The binder covers a surface of the Bacillaceae replication-relaxation protein made up of a strand, the loops at either end of it, and a neighboring patch of aliphatic and aromatic side chains. The starting design is a helical minibinder of 89 residues.

Target sequence: MKATLAKKQRHESILLSLKKLGYLSRSQIQRLHRLKSDRNANRVLAGMGEYLSSARLGEKIYYLNAAGREQVGCDHPLKRSGQIEHCVMRNDVYIARGCPTTWQAEVKLMVPGEVSVIADALYSMGGVYHIIEVDNTQKMAANRAKMGRYRTLIALGVFEKPPKFIWLTTTEYRRRQLAKLCENLNAYIYTVSDIK

Starting binder sequence: QNYSKKDYEDTAEVFLAIFYSMDDDDKKWLKEFLKKLDNGELSEEEQKEYIEELKKRANTEGAKIVMKFMPAKFIAKALLILYERLKKQ

Here is the predicted structure of the unmutated complex.
Amino acid sequence: MKATLAKKQRHESILLSLKKLGYLSRSQIQRLHRLKSDRNANRVLAGMGEYLSSARLGEKIYYLNAAGREQVGCDHPLKRSGQIEHCVMRNDVYIARGCPTTWQAEVKLMVPGEVSVIADALYSMGGVYHIIEVDNTQKMAANRAKMGRYRTLIALGVFEKPPKFIWLTTTEYRRRQLAKLCENLNAYIYTVSDIK
Amino acid sequence: QNYSKKDYEDTAEVFLAIFYSMDDDDKKWLKEFLKKLDNGELSEEEQKEYIEELKKRANTEGAKIVMKFMPAKFIAKALLILYERLKKQ
Repeated sequence: MKATLAKKQRHESILLSLKKLGYLSRSQIQRLHRLKSDRNANRVLAGMGEYLSSARLGEKIYYLNAAGREQVGCDHPLKRSGQIEHCVMRNDVYIARGCPTTWQAEVKLMVPGEVSVIADALYSMGGVYHIIEVDNTQKMAANRAKMGRYRTLIALGVFEKPPKFIWLTTTEYRRRQLAKLCENLNAYIYTVSDIK
Repeated sequence: QNYSKKDYEDTAEVFLAIFYSMDDDDKKWLKEFLKKLDNGELSEEEQKEYIEELKKRANTEGAKIVMKFMPAKFIAKALLILYERLKKQ
């Protein structure tokens, strides 16, 4: 009875994480839910096949299927598979920043008639917005234009305190390019190697 | 300020995200607000009071920023677009 309840609670917690975060690798679920060994994490997730679908992008990546979405009241089907790697990278930042309770993904920041930008994620700590940007395969010109829109938001006074930018990218070369784009801003640029 | 149709529709999309993120009590409250707004039952002062309450119930930062920087008239018009979209579901 007690072990069965604990198992059901764990499954529900994992499903709720997937509702919030979209796509999670086995290692991300393992860290989020303290599933001990790789073997145990794989065993737990295999037992949840009624609710989960998966794809392989190096590591096995899990997401809710229709039954899983119904189980946790998730109205929104997942976006295209082409966004899986970006979502997984974004979730690495979520975990690395300590799973902030104010975390929101895909946040449109705008002053109508002036400027808009979609932040990959955003959270607030101590009244300071932490703006998350993931750079996987984007053109650097697109990243430059995005930072220009953020500079316009700052100049318009959208943020009471200067925001902190957290960029996650793939290579040292791209990190250096992003550092130039973020000149004179409060920005931290990491590679995937930095946060593993 | 003369806002475009796209400005209102984009703002309505931001407010749609609020609606889907709300719990059942907040959704009920918002639907009642939108209904009264659409029916012309709210004075300008009452509209401002409801918009201030919406700011408290909103759980997306994008919506909070829009409501901070835009006049109540703009917000109300965008909310009417939201209501029309919700009625189609």

All structures and binding effects are computational predictions, and none has been measured. Each mutant is made from, and compared with, the best design so far, called the incumbent. Mutations are always in the binder.

## Mutant 1

Ser43Asn/Ile75Leu is predicted to be harmless but brings no gain, so the starting design remains the incumbent. Neither loop position 43 nor position 75 in helix 5 makes steady contact with the target, before or after mutation.

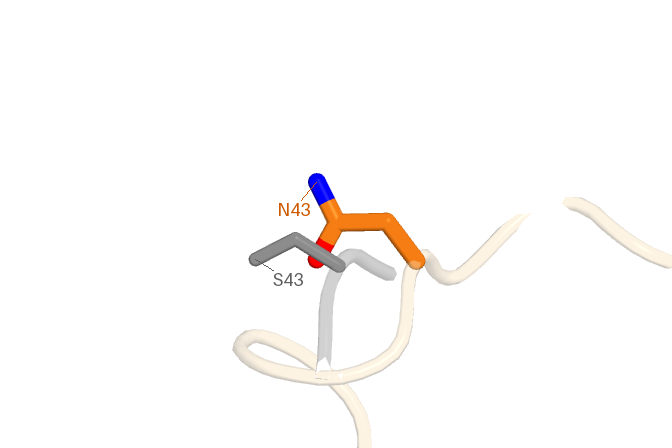
Ser43Asn, with no target residue near enough to draw; close-ups show old side chains in gray, new ones in orange and target residues in blue. In every panel, a dashed line is a polar contact in that particular model; only those that persist from model to model count as bonds in the text.

## Mutant 2

Asp7Arg/Asp10Glu is a predicted loss and is discarded. In the incumbent's helix 1, Asp7 lies against target Pro112 and hydrogen-bonds to the Gly113 backbone, while Asp10 forms a salt bridge with target Lys108 and touches Met110. The mutant cannot be placed reliably on the target. The short aspartates may suit this spot, but the two mutations' effects cannot be separated.

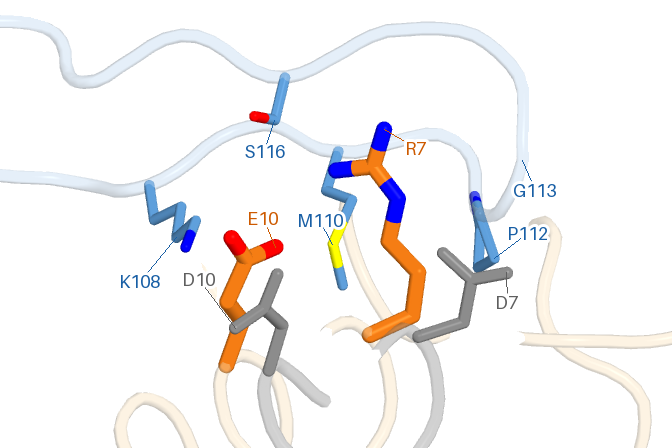
Asp7Arg/Asp10Glu beside target Lys108, Met110, Pro112, Gly113 and Ser116.

## Mutant 3

The Val66Ser mutant is expected to be a stronger binder and becomes the incumbent. In helix 4, valine rests on target Met110 and Pro112, whereas serine hydrogen-bonds to the Lys108 backbone. Satisfying a polar group on the strand plausibly outweighs the lost nonpolar contact. Among other shifts, binder Ile65 reaches target Leu109, and binder Tyr3 replaces Asp7 against target Pro112.

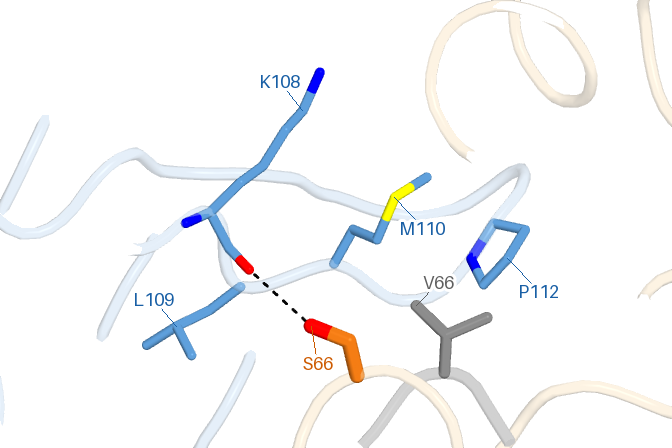
Val66Ser with target Lys108, Leu109, Met110 and Pro112.

## Mutant 4

For Ala17Gln/Thr60His the predicted effect is positive, and both mutations are carried forward. Loop residue Thr60 only grazes target Gln104, while the larger histidine settles against it. Gln17 in helix 1 just reaches target Glu106, where alanine has no steady partner. Binder Asn59 and Glu61 also gain backbone hydrogen bonds to target Gln104, suggesting a better-seated loop, although either mutation could be responsible.

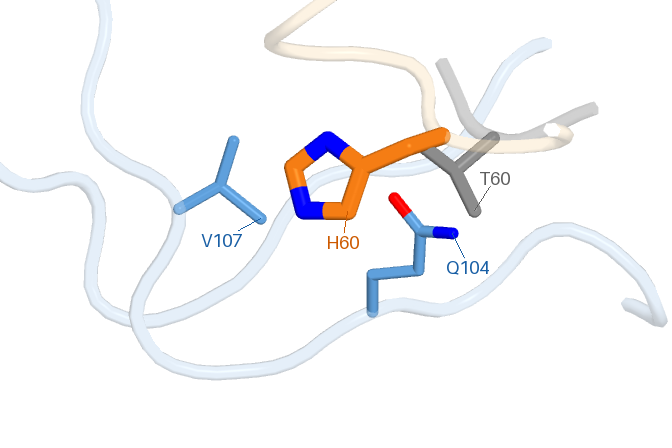
Thr60His next to target Gln104 and Val107.

## Mutant 5

Ile65Trp/Phe74Lys is predicted to be very harmful and is rejected. Binder Ile65 sits among target Leu109, Tyr129 and Val158, and Phe74 in helix 5 covers target Pro112. No dependable binding arrangement emerges for the mutant. Tryptophan may crowd the first site, and charged lysine is probably a poor substitute for a ring at the second.

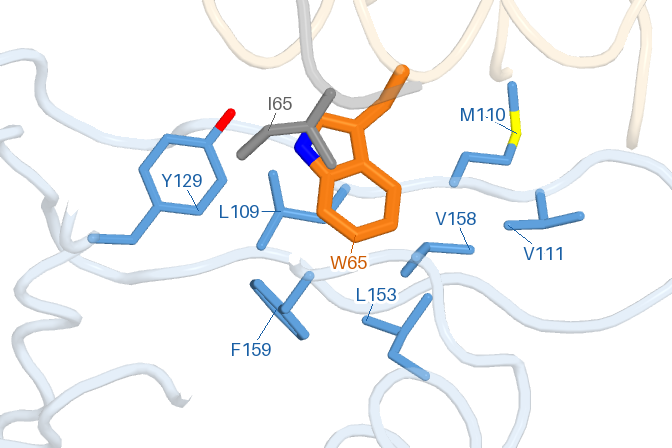
Ile65Trp among target residues including Leu109, Tyr129, Val158 and Phe159.

## Mutant 6

Glu13Asp has a neutral predicted effect and is not kept. Here Glu13 in helix 1 lacks a steady partner, whereas aspartate forms a salt bridge with target Lys108. Exposed ion pairs often contribute little, which may explain the tie.

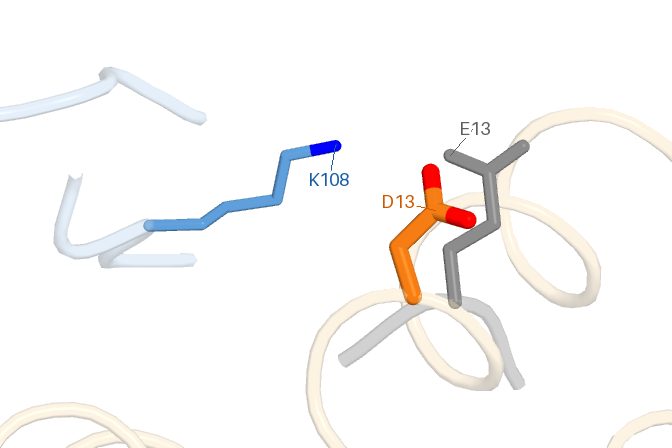
Glu13Asp and target Lys108.

## Mutant 7

Thr11Gly/Ile65Leu gives a large predicted gain and becomes the incumbent. Position 11 only brushes target Met110, as either residue. Leu65 keeps the contacts with target Leu109, Tyr129 and Val158 and adds Phe159. Leucine branches farther from the backbone than isoleucine and may fill this hydrophobic patch better.

Glycine could also contribute by letting helix 1 settle: binder Asp10 gains contact with target Met110 and a hydrogen bond to Ser116, and binder Tyr3 reaches target Gly113.

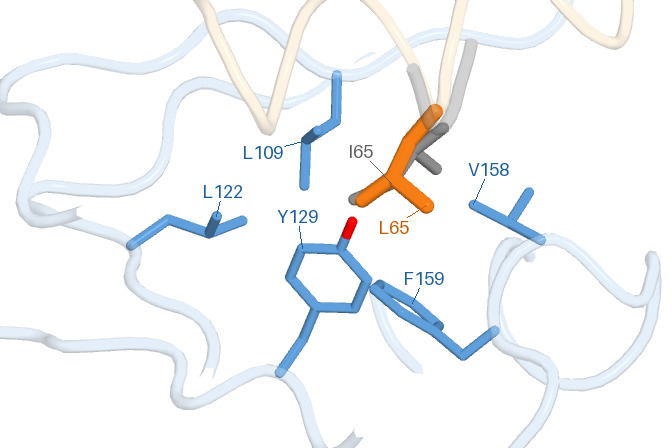
Ile65Leu with target Leu109, Leu122, Tyr129, Val158 and Phe159.

## Mutant 8

Asp7Glu is inferior by the score, so Asp7 stays. Both acids hydrogen-bond to the target Gly113 backbone, but farther along helix 1, Gln17 loses contact with target Val107. The extra methylene may displace the helix, as the charge is unchanged.

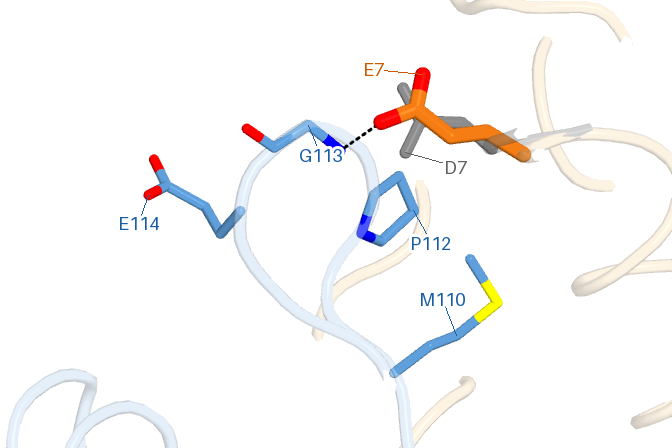
Asp7Glu near target Met110, Pro112, Gly113 and Glu114.

## Mutant 9

With Gln17Glu/Ser66Val the design is expected to be a weaker binder, and the incumbent stands. By now, binder Gln17 hydrogen-bonds to the target backbone at Glu106 and Lys108 and leans on Val107; glutamate holds none of these contacts. Binder Ser66, now hydrogen-bonded to the target Met110 backbone, gives way to a valine that simply rests against Leu109 and Met110. Both mutations remove a hydrogen-bond donor facing the strand, a likely cause of the loss.

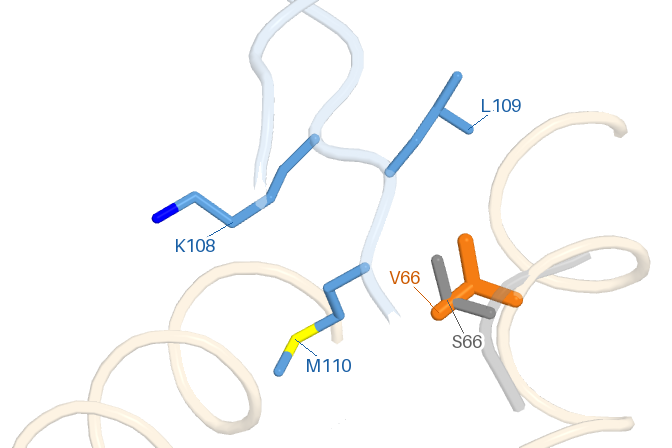
Ser66Val alongside target Lys108, Leu109 and Met110.

## Mutant 10

The predicted effect of Phe74Asp is strongly negative, and it is dropped. The ring covering target Pro112 becomes a short carboxylate, and the binder's placement becomes uncertain. This single mutation suggests that position 74 needs nonpolar bulk, whether for the interface or for the binder's own fold.

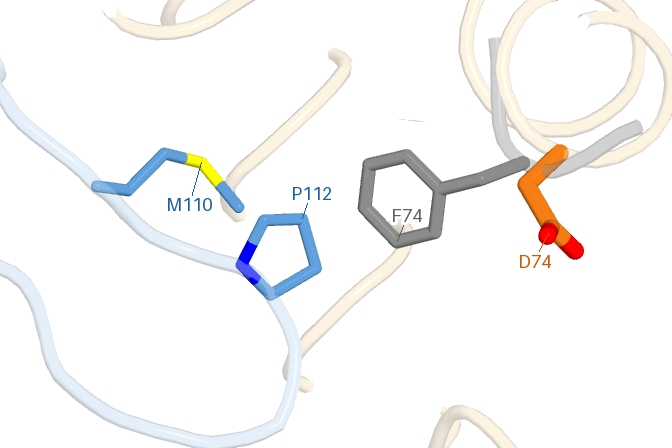
Phe74Asp with target Met110 and Pro112.

## Mutant 11

Gln17Glu/Leu65Ile is predicted to be harmful and is not adopted. This time Glu17 forms a salt bridge with target Lys79 and retains the bond to the Lys108 backbone, but loses Glu106 and Val107. Ile65 touches the same target residues as leucine, so the contacts reveal no cost there, although the fit may differ.

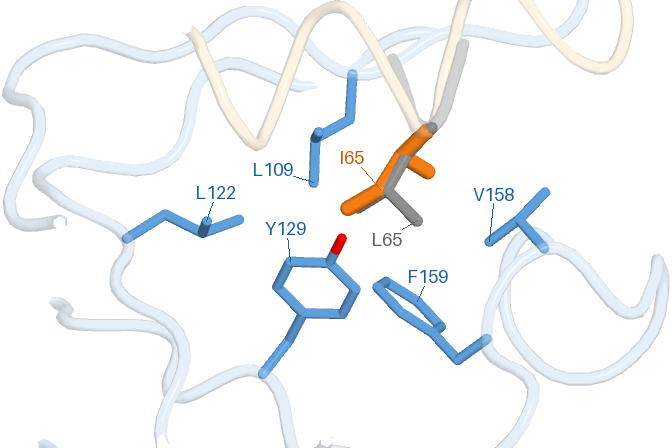
Leu65Ile amid target Leu109, Leu122, Tyr129, Val158 and Phe159.

## Mutant 12

Gln17Ala/Leu65Tyr is far inferior by the score, leaving the incumbent in place. Alanine gives up all of glutamine's contacts with the strand. Tyr65 still meets target Tyr129, Val158 and Phe159 but loses Leu109. As with tryptophan, a large ring may fit poorly, though neither aromatic is tested alone.

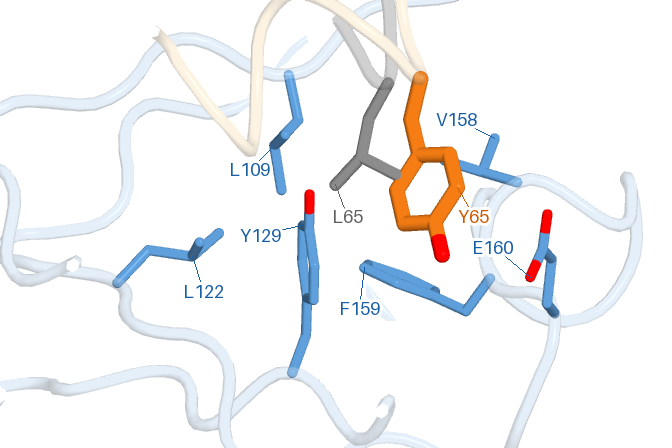
Leu65Tyr with target residues including Leu109, Tyr129, Val158 and Phe159.

## Mutant 13

Glu61Arg is predicted to be harmless, without enough benefit to be kept. Glu61 in helix 4 hydrogen-bonds to target Tyr129 and has a backbone hydrogen bond with Gln104. Arginine loses both bonds and lies along target Thr102 and Tyr129. Binder Asn59 and His60 also lose their bonds to target Gln104, but binder Gly62 gains one, perhaps compensating in part.

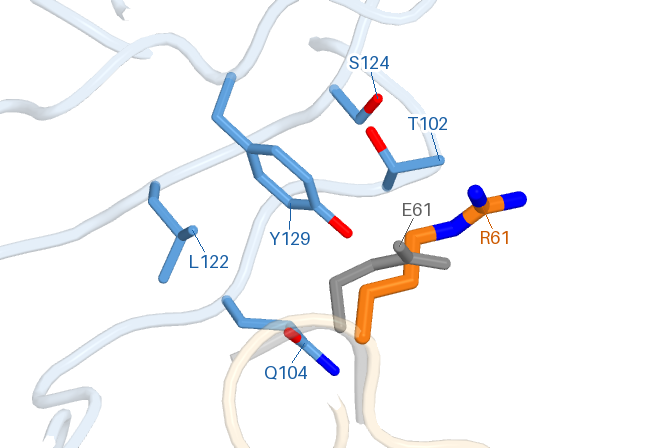
Glu61Arg near target Thr102, Gln104, Leu122, Ser124 and Tyr129.

## Mutant 14

Lys27Tyr/Glu61Ile is about level by the score, and the incumbent is retained. Tyr27 in helix 2 forfeits lysine's salt bridge with target Asp75. Ile61 loses the hydrogen bond to target Tyr129, keeps the backbone bond with Gln104, and nestles against Gln104, Leu122, Tyr123 and Tyr129. This added packing, with a new salt bridge from binder Lys68 to target Glu160, may offset the lost polar contacts.

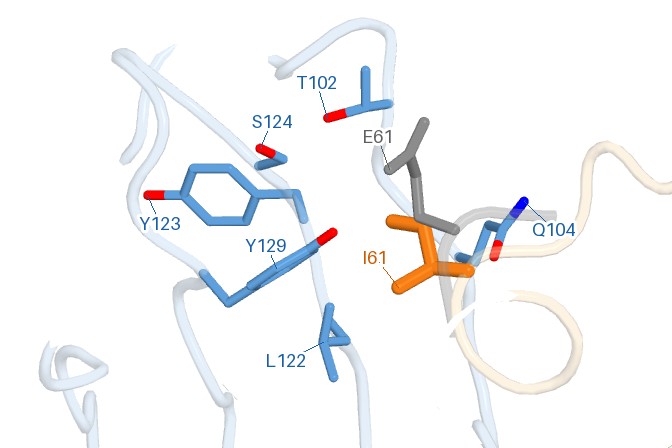
Glu61Ile with target residues including Gln104, Leu122, Tyr123 and Tyr129.

## Mutant 15

His60Leu/Met70Val produces a large predicted loss and is discarded. Leu60 still touches target Gln104 but lacks histidine's hydrogen bond to it and the contact with Val107. The shorter Val70 retains target Pro112 but no longer reaches Met110. Either loop mutation could account for the loss, which comes despite new hydrogen bonds from binder Lys68 to the target backbone at Gly157 and Val158.

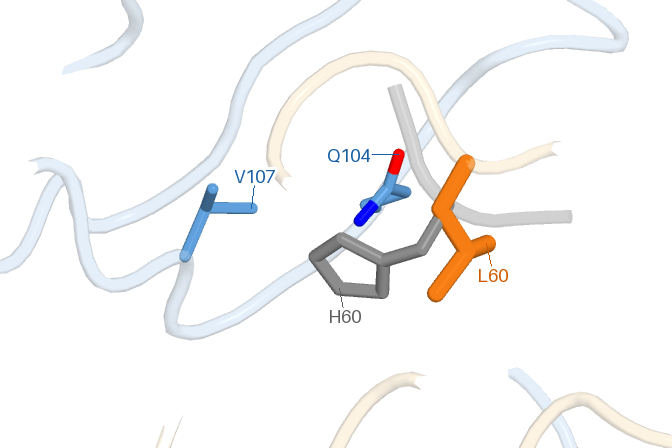
His60Leu beside target Gln104 and Val107.

## Mutant 16

Glu13Asp/Ile51Val leaves predicted binding essentially unchanged and is not carried forward. Glu13 now touches target Lys108 and forms a salt bridge with it, and aspartate does the same. Position 51 in helix 3 has no steady target contact in either form.

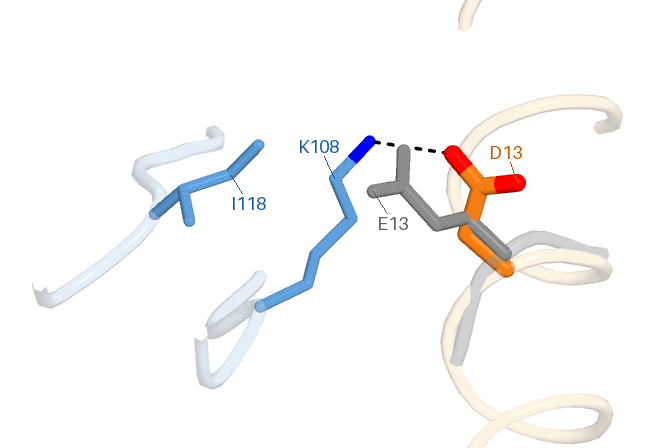
Glu13Asp with target Lys108 and Ile118.

## Final design

The best design is mutant 7, which carries Thr11Gly/Ala17Gln/Thr60His/Ile65Leu/Val66Ser. It is expected to be a much stronger binder than the starting design, and its interface is predicted with confidence.

Final binder sequence: QNYSKKDYEDGAEVFLQIFYSMDDDDKKWLKEFLKKLDNGELSEEEQKEYIEELKKRANHEGAKLSMKFMPAKFIAKALLILYERLKKQ

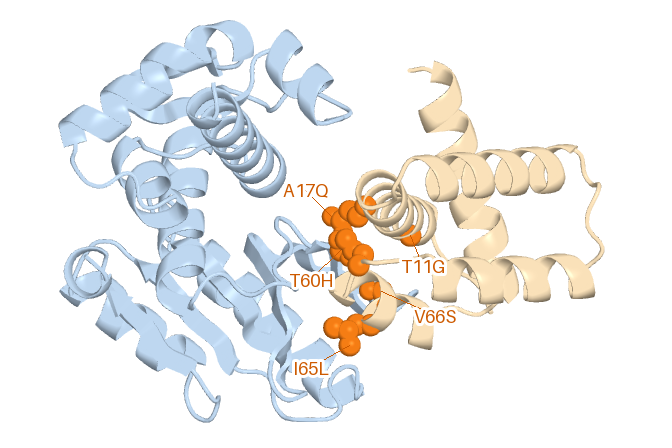
The final complex, with the target in pale blue, the binder in pale orange and side chains that differ from the start as orange spheres.

## What the predictions favor

Along the target strand and the loop before it, the predictions favor neutral side chains that can donate hydrogen bonds. Binder Gln17 and Ser66 engage the target backbone at Glu106, Lys108 and Met110, and binder His60 engages target Gln104. Of these, only Ser66 is supported by a single mutation. Helix 1 also supplies acids: position 7 prefers aspartate to glutamate at target Gly113, while Asp10 and either acid at position 13 pair with target Lys108.

Nonpolar contacts complete the interface. Binder Leu65, favored together with Gly11, occupies the patch formed by target Leu109, Tyr129, Val158 and Phe159, and binder Met70 and Phe74 cover target Pro112. Position 61 tolerates acidic, basic and aliphatic side chains.

The predictions disfavor charge at position 74 and valine at 66. On the less certain evidence of paired mutations, they also disfavor large aromatics at 65, alanine or glutamate at 17, Asp7Arg/Asp10Glu and His60Leu/Met70Val.